# Nanobody substitutions against shikimate kinase

The target is shikimate kinase from Cytophagia.

Target sequence: MQHLRLFLVGLAGSGKSTLGKQLAERLGAPFYDLDSQIENRVGMSIPEYFSQQGQANFRIQESECLNELIATQDSFVLATGGGAPCFHFNMDAMNEHGTTIYLDVNPGDLALRILEDGVENRPLLKSYDQQDLIAEIRAMKEKRQGFYQQAQIKIRDNQITVDMIVSELKSAGKL

Starting nanobody (numbered sequentially, as is the target): EVQLVESGGGLVQAGGSLRLSCVASGILHSMDDMAWYRQPPGNERDWVATIDFLYISYADSVKGRFTVSRDNAKNTLYLQMNSLEPEDTATYYCWDELEDIWGQGTLVTVSS

Folding the sequences together gives this model.
């Protein structure tokens, strides 16, 4: 079990970081958050980087950071940003060099999580009622689904747990 | 097979406003992971704004004056441009990053 690279993919709010930390602790592996690794690499926050360098340059940094982790680290659990699988053949790289796990939380449950976390902190969401937010999340999921469905492990549940992830990894012969 | 068509450009006086539209054709399109760029005459294409589901980011030169919005039901991305300055003169493009598709652009000319 020395070369265990696990990549968590899915929409924002699906629990990638929380479950990723718990999974890494359970397996005795390092945990990384790709967005944090990008911020360390560029020396500023992601919002600052977007403001200065724009969207296309961020995606380049995201891909380079991912490939650097793959090249230098033999074992980890990596929480990826929701868009990371969708650009620069990142999903292919993750599937080639480790095991991808799609945390498939339905749009209705994601909407509730986003609303509870703070509409006040996200002024863009002020004008959405719950139905509108669910529709926006569904549209984003459909646009990205072709990438997420390439994951080797897919877990669809309202309340995904580390035990479920470990069980699926064992069933697939990855543990 | 996804096409982007910008519209709403034109000639406007300094201090004026315009609203640009970017309409996507194609099946099942989310107006997410998209950006507005502009190309001033004789210059390189500059980033203006990005929309990523929960976040909208703006270039410093347009913050407070430009607002991005979307209507996924209409497959449309909007750029509301207020307090226009002559330096905002450019051809404005929308870009769908996931599909790597650019529109043909719409010209905005801001006269002094």
């Amino acid at each position: 079990m020395q070369h265990l690279r696990l990549f968590l993919v899915g929409l924002a709010g699906s629990g990638k970081s929380t479950l990723g930390k718990q999974l890494a602790e359970r397996l005795g592996a390092p945990f990384y958050d790709l967005d944090s690794q990008i911020e360390n690499r560029v020396g500023m926050s992601i919002p600052e980087y977007f403001s200065q360098q724009g969207q296309a340059n961020f995606r380049i940094q995201e891909s380079e950071c991912l490939n650097e982790l793959i090249a230098t680290q033999d074992s980890f659990v990596l929480a990826t940003g929701g868009g990371a699988p969708c650009f620069h053949f990142n999903m292919d790289a993750m599937n080639e060099h480790g095991t991808t796990i799609y945390l498939d939380v339905n749009p209705g449950d994601l909407a509730l999580r986003i609303l509870e976390d703070g509409v006040e902190n996200r002024p863009l969401l002020k004008s959405y009622d719950q139905q509108d937010l669910i529709a926006e999340i569904r549209a984003m999921k459909e646009k990205r689904q072709g990438f997420y469905q390439q994951a080797q492990i897919k877990i669809r549940d309202n309340q995904i747990t580390v035990d479920m992830i470990v069980s699926e990894l064992k069933s697939a012969g990855k543990l | 097979e996804v096409q982007l068509v910008e519209s709403g450009g034109g000639l406007v006086q300094a201090g004026g406003s315009l609203r640009l539209s970017c309409v996507a054709s194609g099946i099942l399109h989310s107006m997410d992971d998209m950006a507005w760029y502009r190309q001033p005459p004789g210059n390189e294409r500059d980033w203006v704004a990005t929309i990523d589901f929960l976040y909208i980011s703006y270039a410093d030169s347009v913050k407070g004056r430009f607002t991005v919005s979307r209507d996924n039901a209409k497959n449309t991305l909007y750029l509301q441009m207020n307090s226009l300055e002559p330096e905002d003169t450019a051809t404005y493009y929308c870009w769908d990053e996931l599909e790597d598709i650019w529109g043909q652009g719409t010209l905005v000319t801001v006269s002094s």

All structures and binding changes here are computer predictions, not laboratory measurements.

## Candidate 1

Q: The binder's CDR3 residue Leu98 rests against target Cys86, Phe87, Lys143 and Phe147. After p.Leu98Phe, is binding predicted to be more or less avid?

A: Apparently neither, so the parent sequence, the best design so far, stays. Phenylalanine keeps these contacts except Phe87, suggesting that this largely hydrophobic patch accepts either nonpolar side chain.

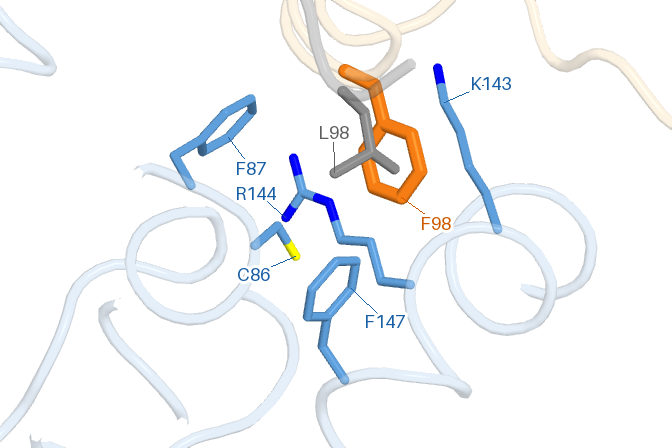
p.Leu98Phe near target Cys86, Phe87, Lys143 and Phe147, with the old side chain gray, the new one orange and target residues blue. Throughout, dashed lines are the polar contacts of just the one model drawn; the discussion ignores those that don't recur across predictions.

## Candidate 2

Q: Binder Ser30, in CDR1, touches target Ala139 and Lys143, and its backbone hydrogen-bonds to that lysine. Is looser binding expected after p.Ser30Asn?

A: Yes, plainly looser in the model, and asparagine is dropped. It gains a hydrogen bond to target Glu136 but loses Lys143. The larger side chain may disturb how the loop sits.

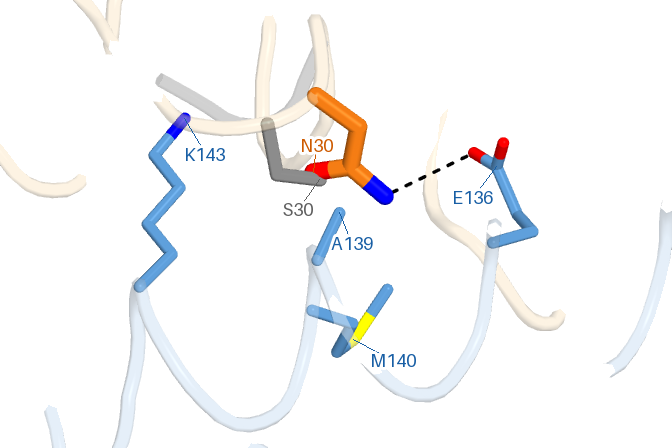
p.Ser30Asn beside target Glu136, Ala139, Met140 and Lys143.

## Candidate 3

Q: Binder Tyr58, in CDR2, only grazes target Ser51. Does p.Tyr58Asn retain, exceed or fall short of the parent sequence's predicted binding?

A: It retains it and is not adopted. Asparagine is equally peripheral, so the ring probably contributes little to the interface.

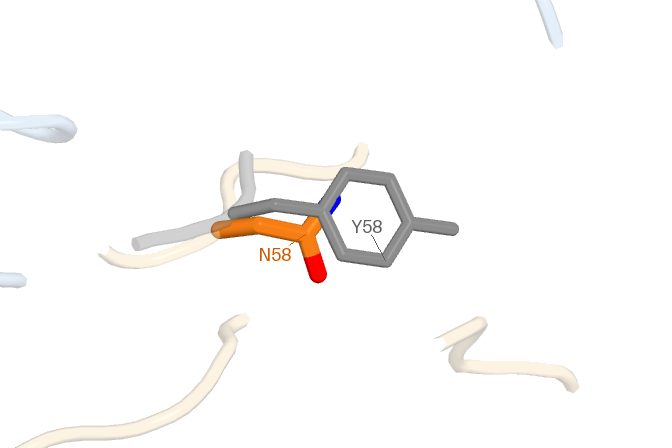
p.Tyr58Asn, with no target residue near enough to draw.

## Candidate 4

Q: Binder Asp96, in CDR3, forms a salt bridge with target Lys143. After p.Asp96Asn, is modelled binding more or less avid?

A: Far less avid, it seems, and aspartate stays. The binder cannot be placed reliably, so its new contacts are unknown. Asparagine is similar in size but neutral, which points to the charge as important.

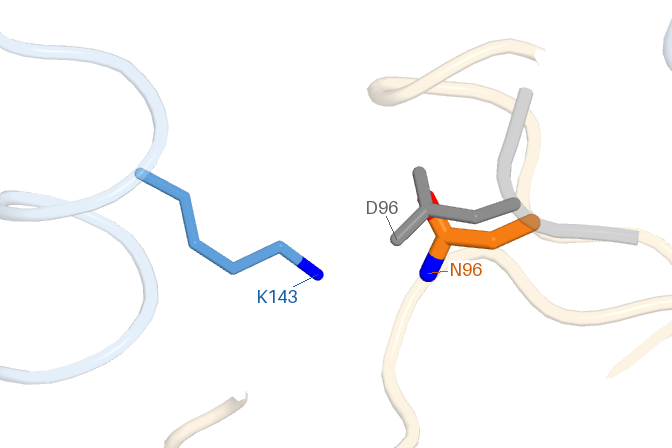
p.Asp96Asn with target Lys143.

## Candidate 5

Q: Will the target be bound less tightly in the model after p.Asp96Arg, which replaces the same partner of target Lys143?

A: Yes, much less tightly by prediction, and arginine is rejected. Again no dependable binding arrangement emerges. A positive charge facing the lysine would likely turn attraction into repulsion.

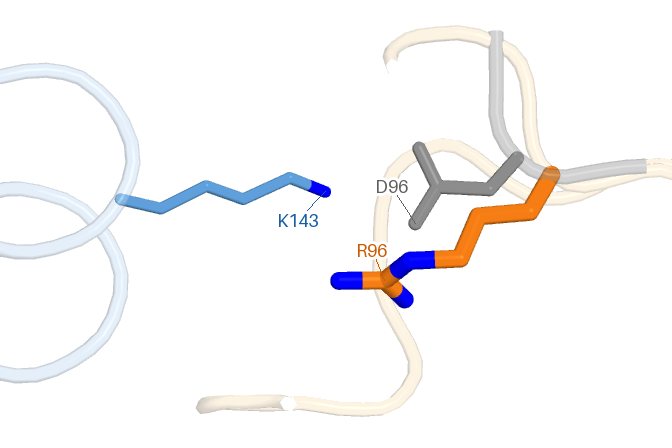
p.Asp96Arg with target Lys143.

## Candidate 6

Q: p.Asp96Glu lengthens the acidic side chain facing target Lys143. Does it retain, exceed or fall short of the parent sequence's computed binding?

A: It retains it, leaving the parent sequence unchanged. Glutamate preserves the salt bridge, so charge appears to matter more here than exact length.

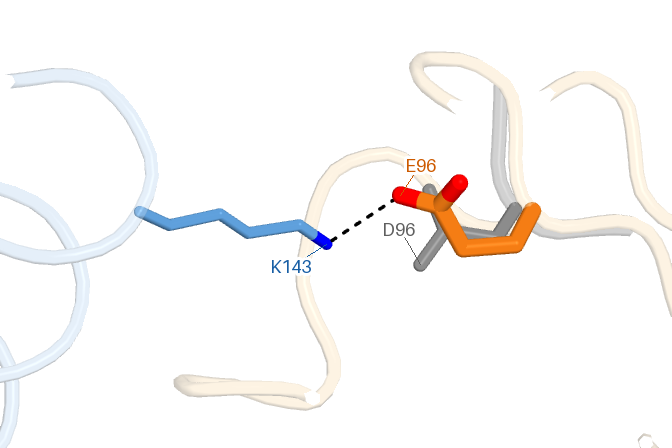
p.Asp96Glu with target Lys143.

## Candidate 7

Q: Binder Ser57, in CDR2, lies against target Phe50. After p.Ser57Tyr, is the target predicted to be held more or less avidly?

A: Plainly more avidly, it seems, and this becomes the parent sequence. Tyrosine keeps Phe50 and also reaches target Pro47. Aromatic rings pair well with proline and phenylalanine, and this one probably covers surface that serine leaves exposed.

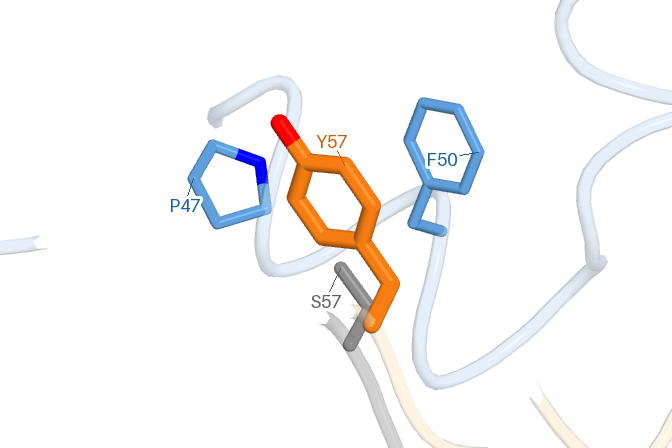
p.Ser57Tyr beside target Pro47 and Phe50.

## Candidate 8

Q: Binder Leu98 sits among target Cys86, Phe87, Lys143 and Phe147. Is looser binding expected after p.Leu98Glu?

A: Yes, far looser in the prediction, so leucine stays. Glutamate touches Lys143 and Phe147 but loses Cys86 and Phe87. Despite the nearby lysine, burying a charge in this oily patch is probably costly.

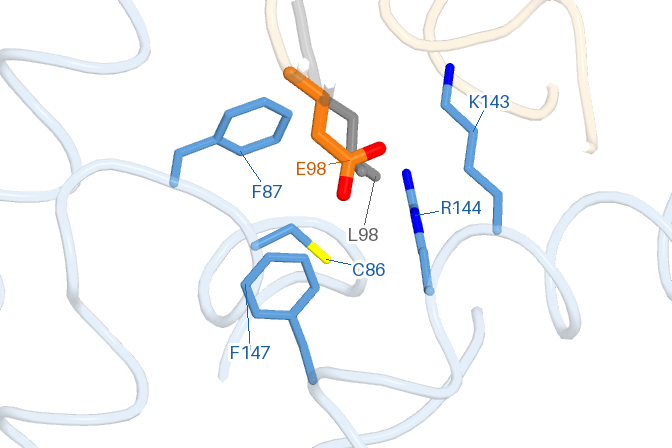
p.Leu98Glu near target Cys86, Phe87, Lys143 and Phe147.

## Candidate 9

Q: Binder Ala59, in CDR2, makes only glancing contact with target Ser51. Does p.Ala59His retain, exceed or fall short of the parent sequence's modelled binding?

A: It retains it and is not carried forward. Histidine also just brushes Ser51, so its extra bulk apparently finds nothing to grip.

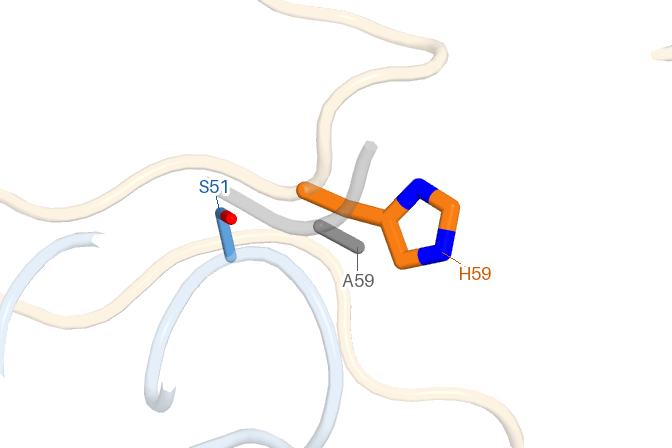
p.Ala59His with target Ser51.

## Candidate 10

Q: Binder Asp33, in CDR1, touches target Phe87 and forms a salt bridge with target Arg144. After p.Asp33Asn, is computed binding more or less avid?

A: It looks unchanged, and aspartate stays. Asparagine keeps Phe87 and hydrogen-bonds to Arg144. Binder Asp32 picks up a salt bridge to that arginine, which may offset the lost charge.

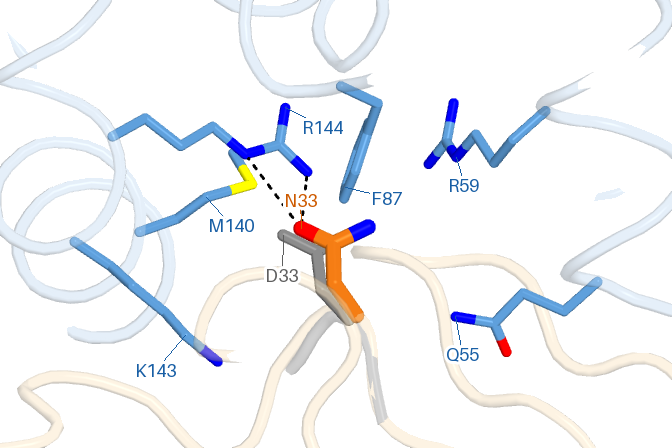
p.Asp33Asn near target Arg59, Phe87 and Arg144.

## Candidate 11

Q: Binder Ile56, in CDR2, leans on target Pro123 and Leu124. Is a weaker hold predicted after p.Ile56Thr?

A: No, a plainly tighter one is predicted, making this the parent sequence. Threonine keeps only Leu124, but binder Leu54 gains a backbone-to-backbone hydrogen bond with that target residue. The smaller side chain may let the loop settle closer.

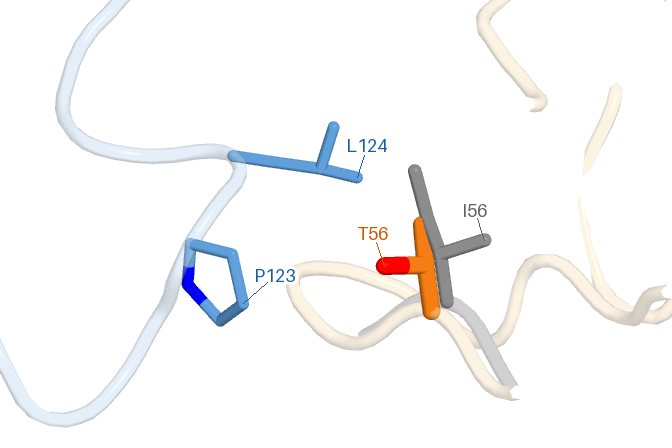
p.Ile56Thr beside target Pro123 and Leu124.

## Candidate 12

Q: Binder Ser30 touches target Ala139 and Lys143, with a backbone hydrogen bond to the latter. Does p.Ser30Tyr retain, exceed or fall short of the parent sequence's predicted binding?

A: It plainly falls short and is dropped. Tyrosine keeps those contacts, adds target Met140 and hydrogen-bonds to target Glu136, but binder His29 loses target Glu142 and Lys143. As with asparagine, added bulk may shift the loop.

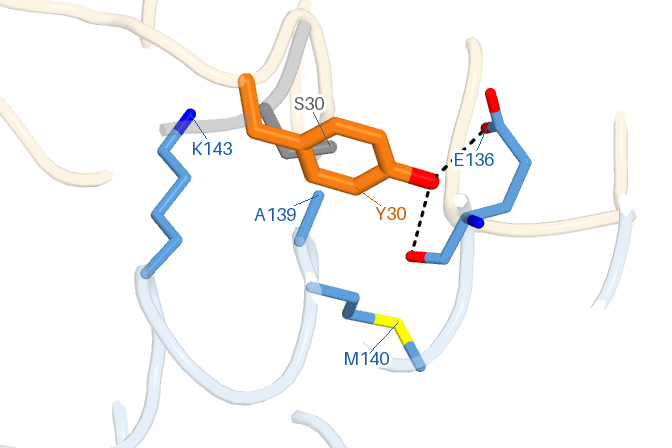
p.Ser30Tyr beside target Glu136, Ala139, Met140 and Lys143.

## Candidate 13

Q: Binder Tyr57 covers target Pro47 and Phe50. After p.Tyr57Ile, is modelled binding more or less avid?

A: Much less avid, it seems, so tyrosine stays. Like serine, isoleucine contacts Phe50 but misses Pro47, and binder Leu54 loses its backbone bond to target Leu124. The ring's reach and shape appear to matter beyond simple hydrophobicity.

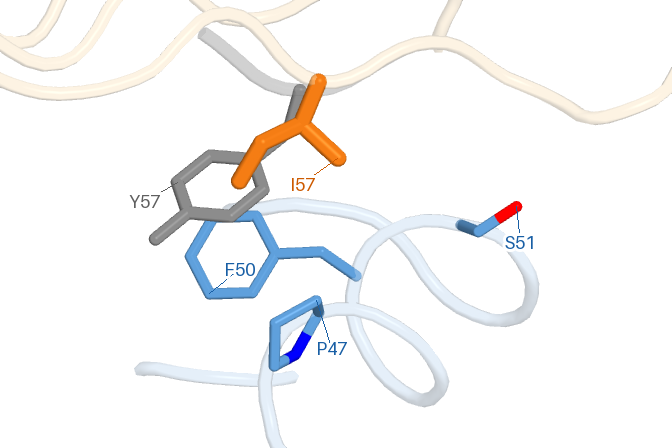
p.Tyr57Ile near target Pro47, Phe50 and Ser51.

## Candidate 14

Q: Binder Tyr55, in CDR2, touches target Asn121 and Arg122 and hydrogen-bonds to the arginine. Is looser binding expected after p.Tyr55Ser?

A: No, predicted binding is about equally tight, and the parent sequence stands. Serine hydrogen-bonds to the backbone of Asn121 instead, which may compensate for the missing ring.

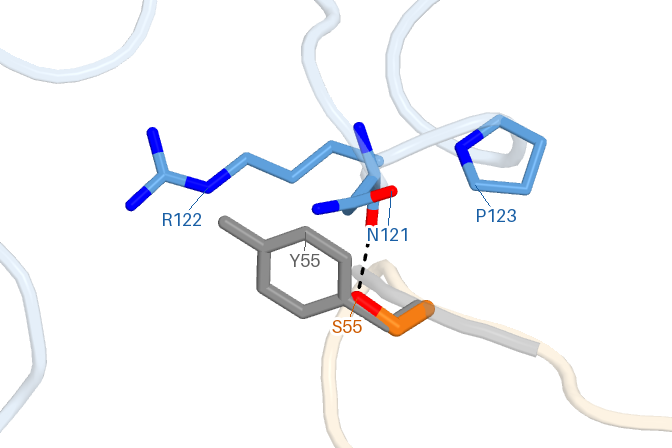
p.Tyr55Ser near target Asn121, Arg122 and Pro123.

## Candidate 15

Q: Does p.Asp33Ser + p.Leu54Tyr + p.Glu97Tyr + p.Leu98Met retain, exceed or fall short of the parent sequence's computed binding? Binder Asp33 pairs with target Arg59 and Arg144, and binder Glu97, in CDR3, with target Arg59 and Gln55. The binder's Leu54, in CDR2, contacts target Arg122, Leu124, Leu125, Tyr128 and Leu133, while its Leu98 touches target Cys86, Lys143 and Phe147.

A: It falls far short, and none is kept. Binder Ser33 and Tyr97 form no salt bridges, Tyr54 lacks the backbone bond to target Leu124, and Met98 trades target Phe147 for Phe87 and Arg144. Removing acids opposite arginines is a plausible cause, but no substitution can be singled out.

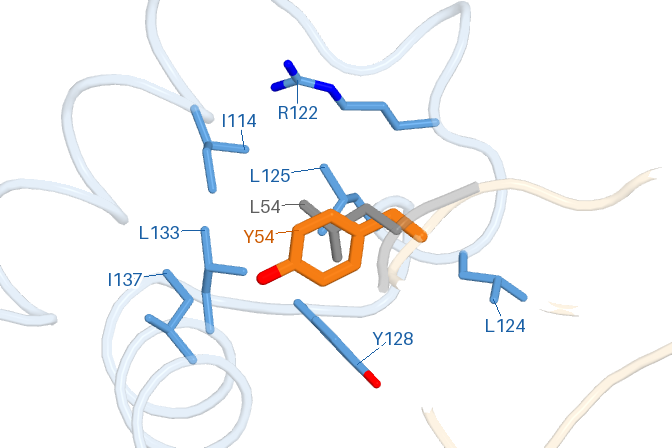
p.Leu54Tyr near target Ile114, Leu124, Leu125 and Leu133.

## Candidate 16

Q: After p.His29Tyr + p.Asp32Ser + p.Asp52Glu + p.Tyr55Thr, is predicted binding more or less avid? In the binder's CDR1, His29 touches target Glu142 and Lys143, while Asp32 touches target Met140 and bonds through its backbone to Lys143. In CDR2, Asp52 pairs with target Arg144, and Tyr55 contacts target Asn121 and Arg122.

A: Plainly more avid, it seems, and the whole set enters the parent sequence. Binder Tyr29 and Ser32 keep their predecessors' contacts, and Thr55 hydrogen-bonds to the backbone of target Asn121. The longer Glu52 bridges both target Arg59 and Arg144, although binder Asp33 loses Arg59. That reach may help, but the credit cannot be divided.

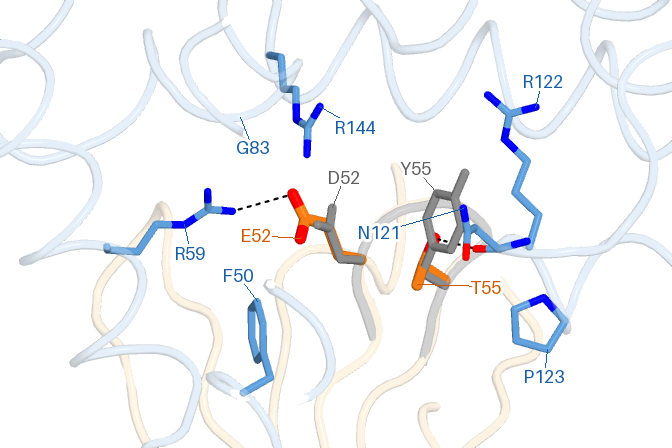
p.Tyr55Thr + p.Asp52Glu near target Arg59, Asn121, Arg122 and Arg144.

## Candidate 17

Q: Binder Leu54 nestles among target Ile114, Arg122, Tyr128 and Leu133, and shares a backbone hydrogen bond with target Leu124. Is a weaker hold predicted after p.Leu54Glu?

A: Yes, a far weaker one is predicted, so leucine stays. Glutamate touches only target Arg122 and Leu125, the backbone bond disappears, and binder Glu52 loses target Arg144. A charge probably suits this mostly hydrophobic pocket poorly.

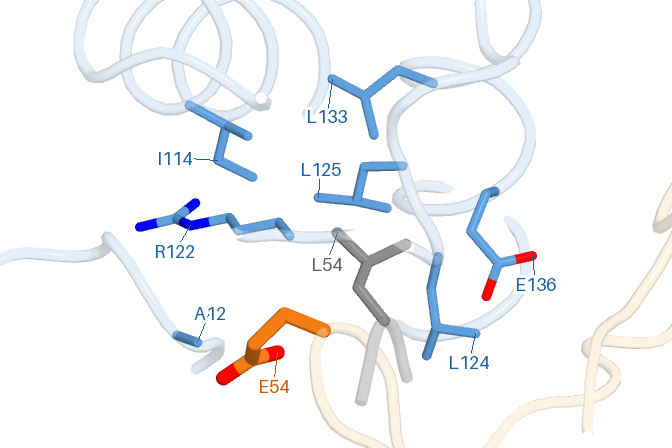
p.Leu54Glu near target Ile114, Arg122, Leu124, Leu125 and Leu133.

## Candidate 18

Q: Binder Thr50, in CDR2, contacts target Phe50 and Gln55 and hydrogen-bonds to the glutamine. Does p.Thr50Val retain, exceed or fall short of the parent sequence's modelled binding?

A: It plainly falls short, and threonine stays. Valine has nearly the same shape and touches both residues, but lacks a hydroxyl. The missing hydrogen bond is a likely cause, though binder Leu28 and Tyr29 also lose their contacts.

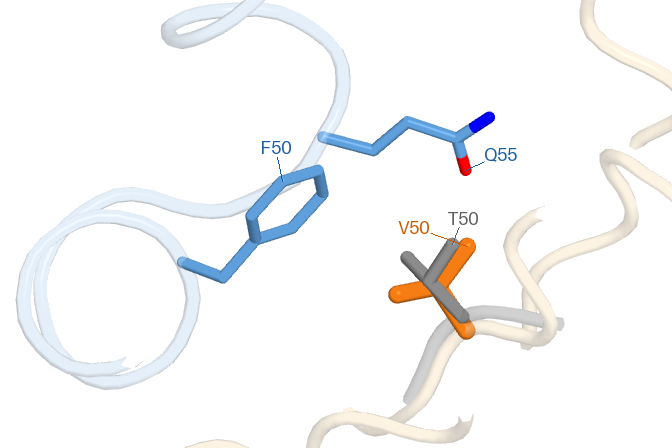
p.Thr50Val beside target Phe50 and Gln55.

## The final design

The best design is candidate 16, carrying p.His29Tyr + p.Asp32Ser + p.Asp52Glu + p.Tyr55Thr + p.Ile56Thr + p.Ser57Tyr. It is predicted to bind far better than the starting nanobody, with a confidently modelled interface.

Final sequence: EVQLVESGGGLVQAGGSLRLSCVASGILYSMSDMAWYRQPPGNERDWVATIEFLTTYYADSVKGRFTVSRDNAKNTLYLQMNSLEPEDTATYYCWDELEDIWGQGTLVTVSS

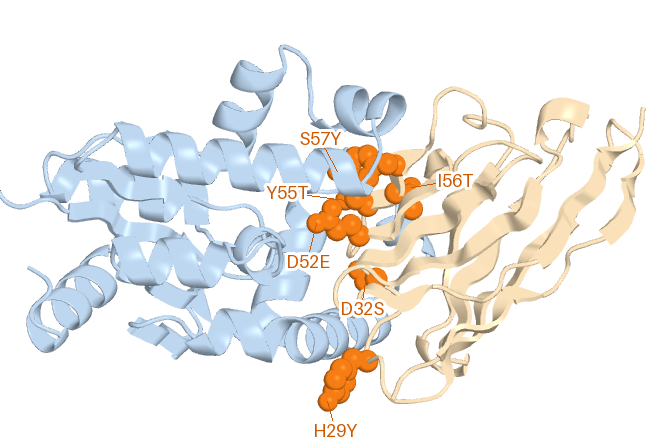
The final complex, with the target pale blue, the binder pale orange and side chains that differ from the start as orange spheres.

## What this target wants from a binder

The predictions favor acids facing the target's basic residues. Binder position 96 needs aspartate or glutamate opposite target Lys143. Binder Asp33, Glu52 and Glu97 engage target Arg59 and Arg144 between them, although position 33 tolerates asparagine.

They also favor nonpolar side chains on the hydrophobic patches: leucine at binder position 54 near target Ile114 and Leu133, and leucine or phenylalanine at 98 near target Cys86 and Phe147. Tyrosine at 57 suits target Pro47 and Phe50. Binder Phe53 and framework Trp47 also make hydrophobic contacts, but neither is tested by substitution.

Small hydroxyl-bearing residues are preferred at binder positions 30 (serine), 50 (threonine, bonding to target Gln55) and 56 (threonine). Positions 55, 58 and 59 look more permissive.

The predictions argue against a neutral or positive residue at 96, glutamate at 54 or 98, extra bulk at 30, and giving up the ring at 57 or the hydroxyl at 50.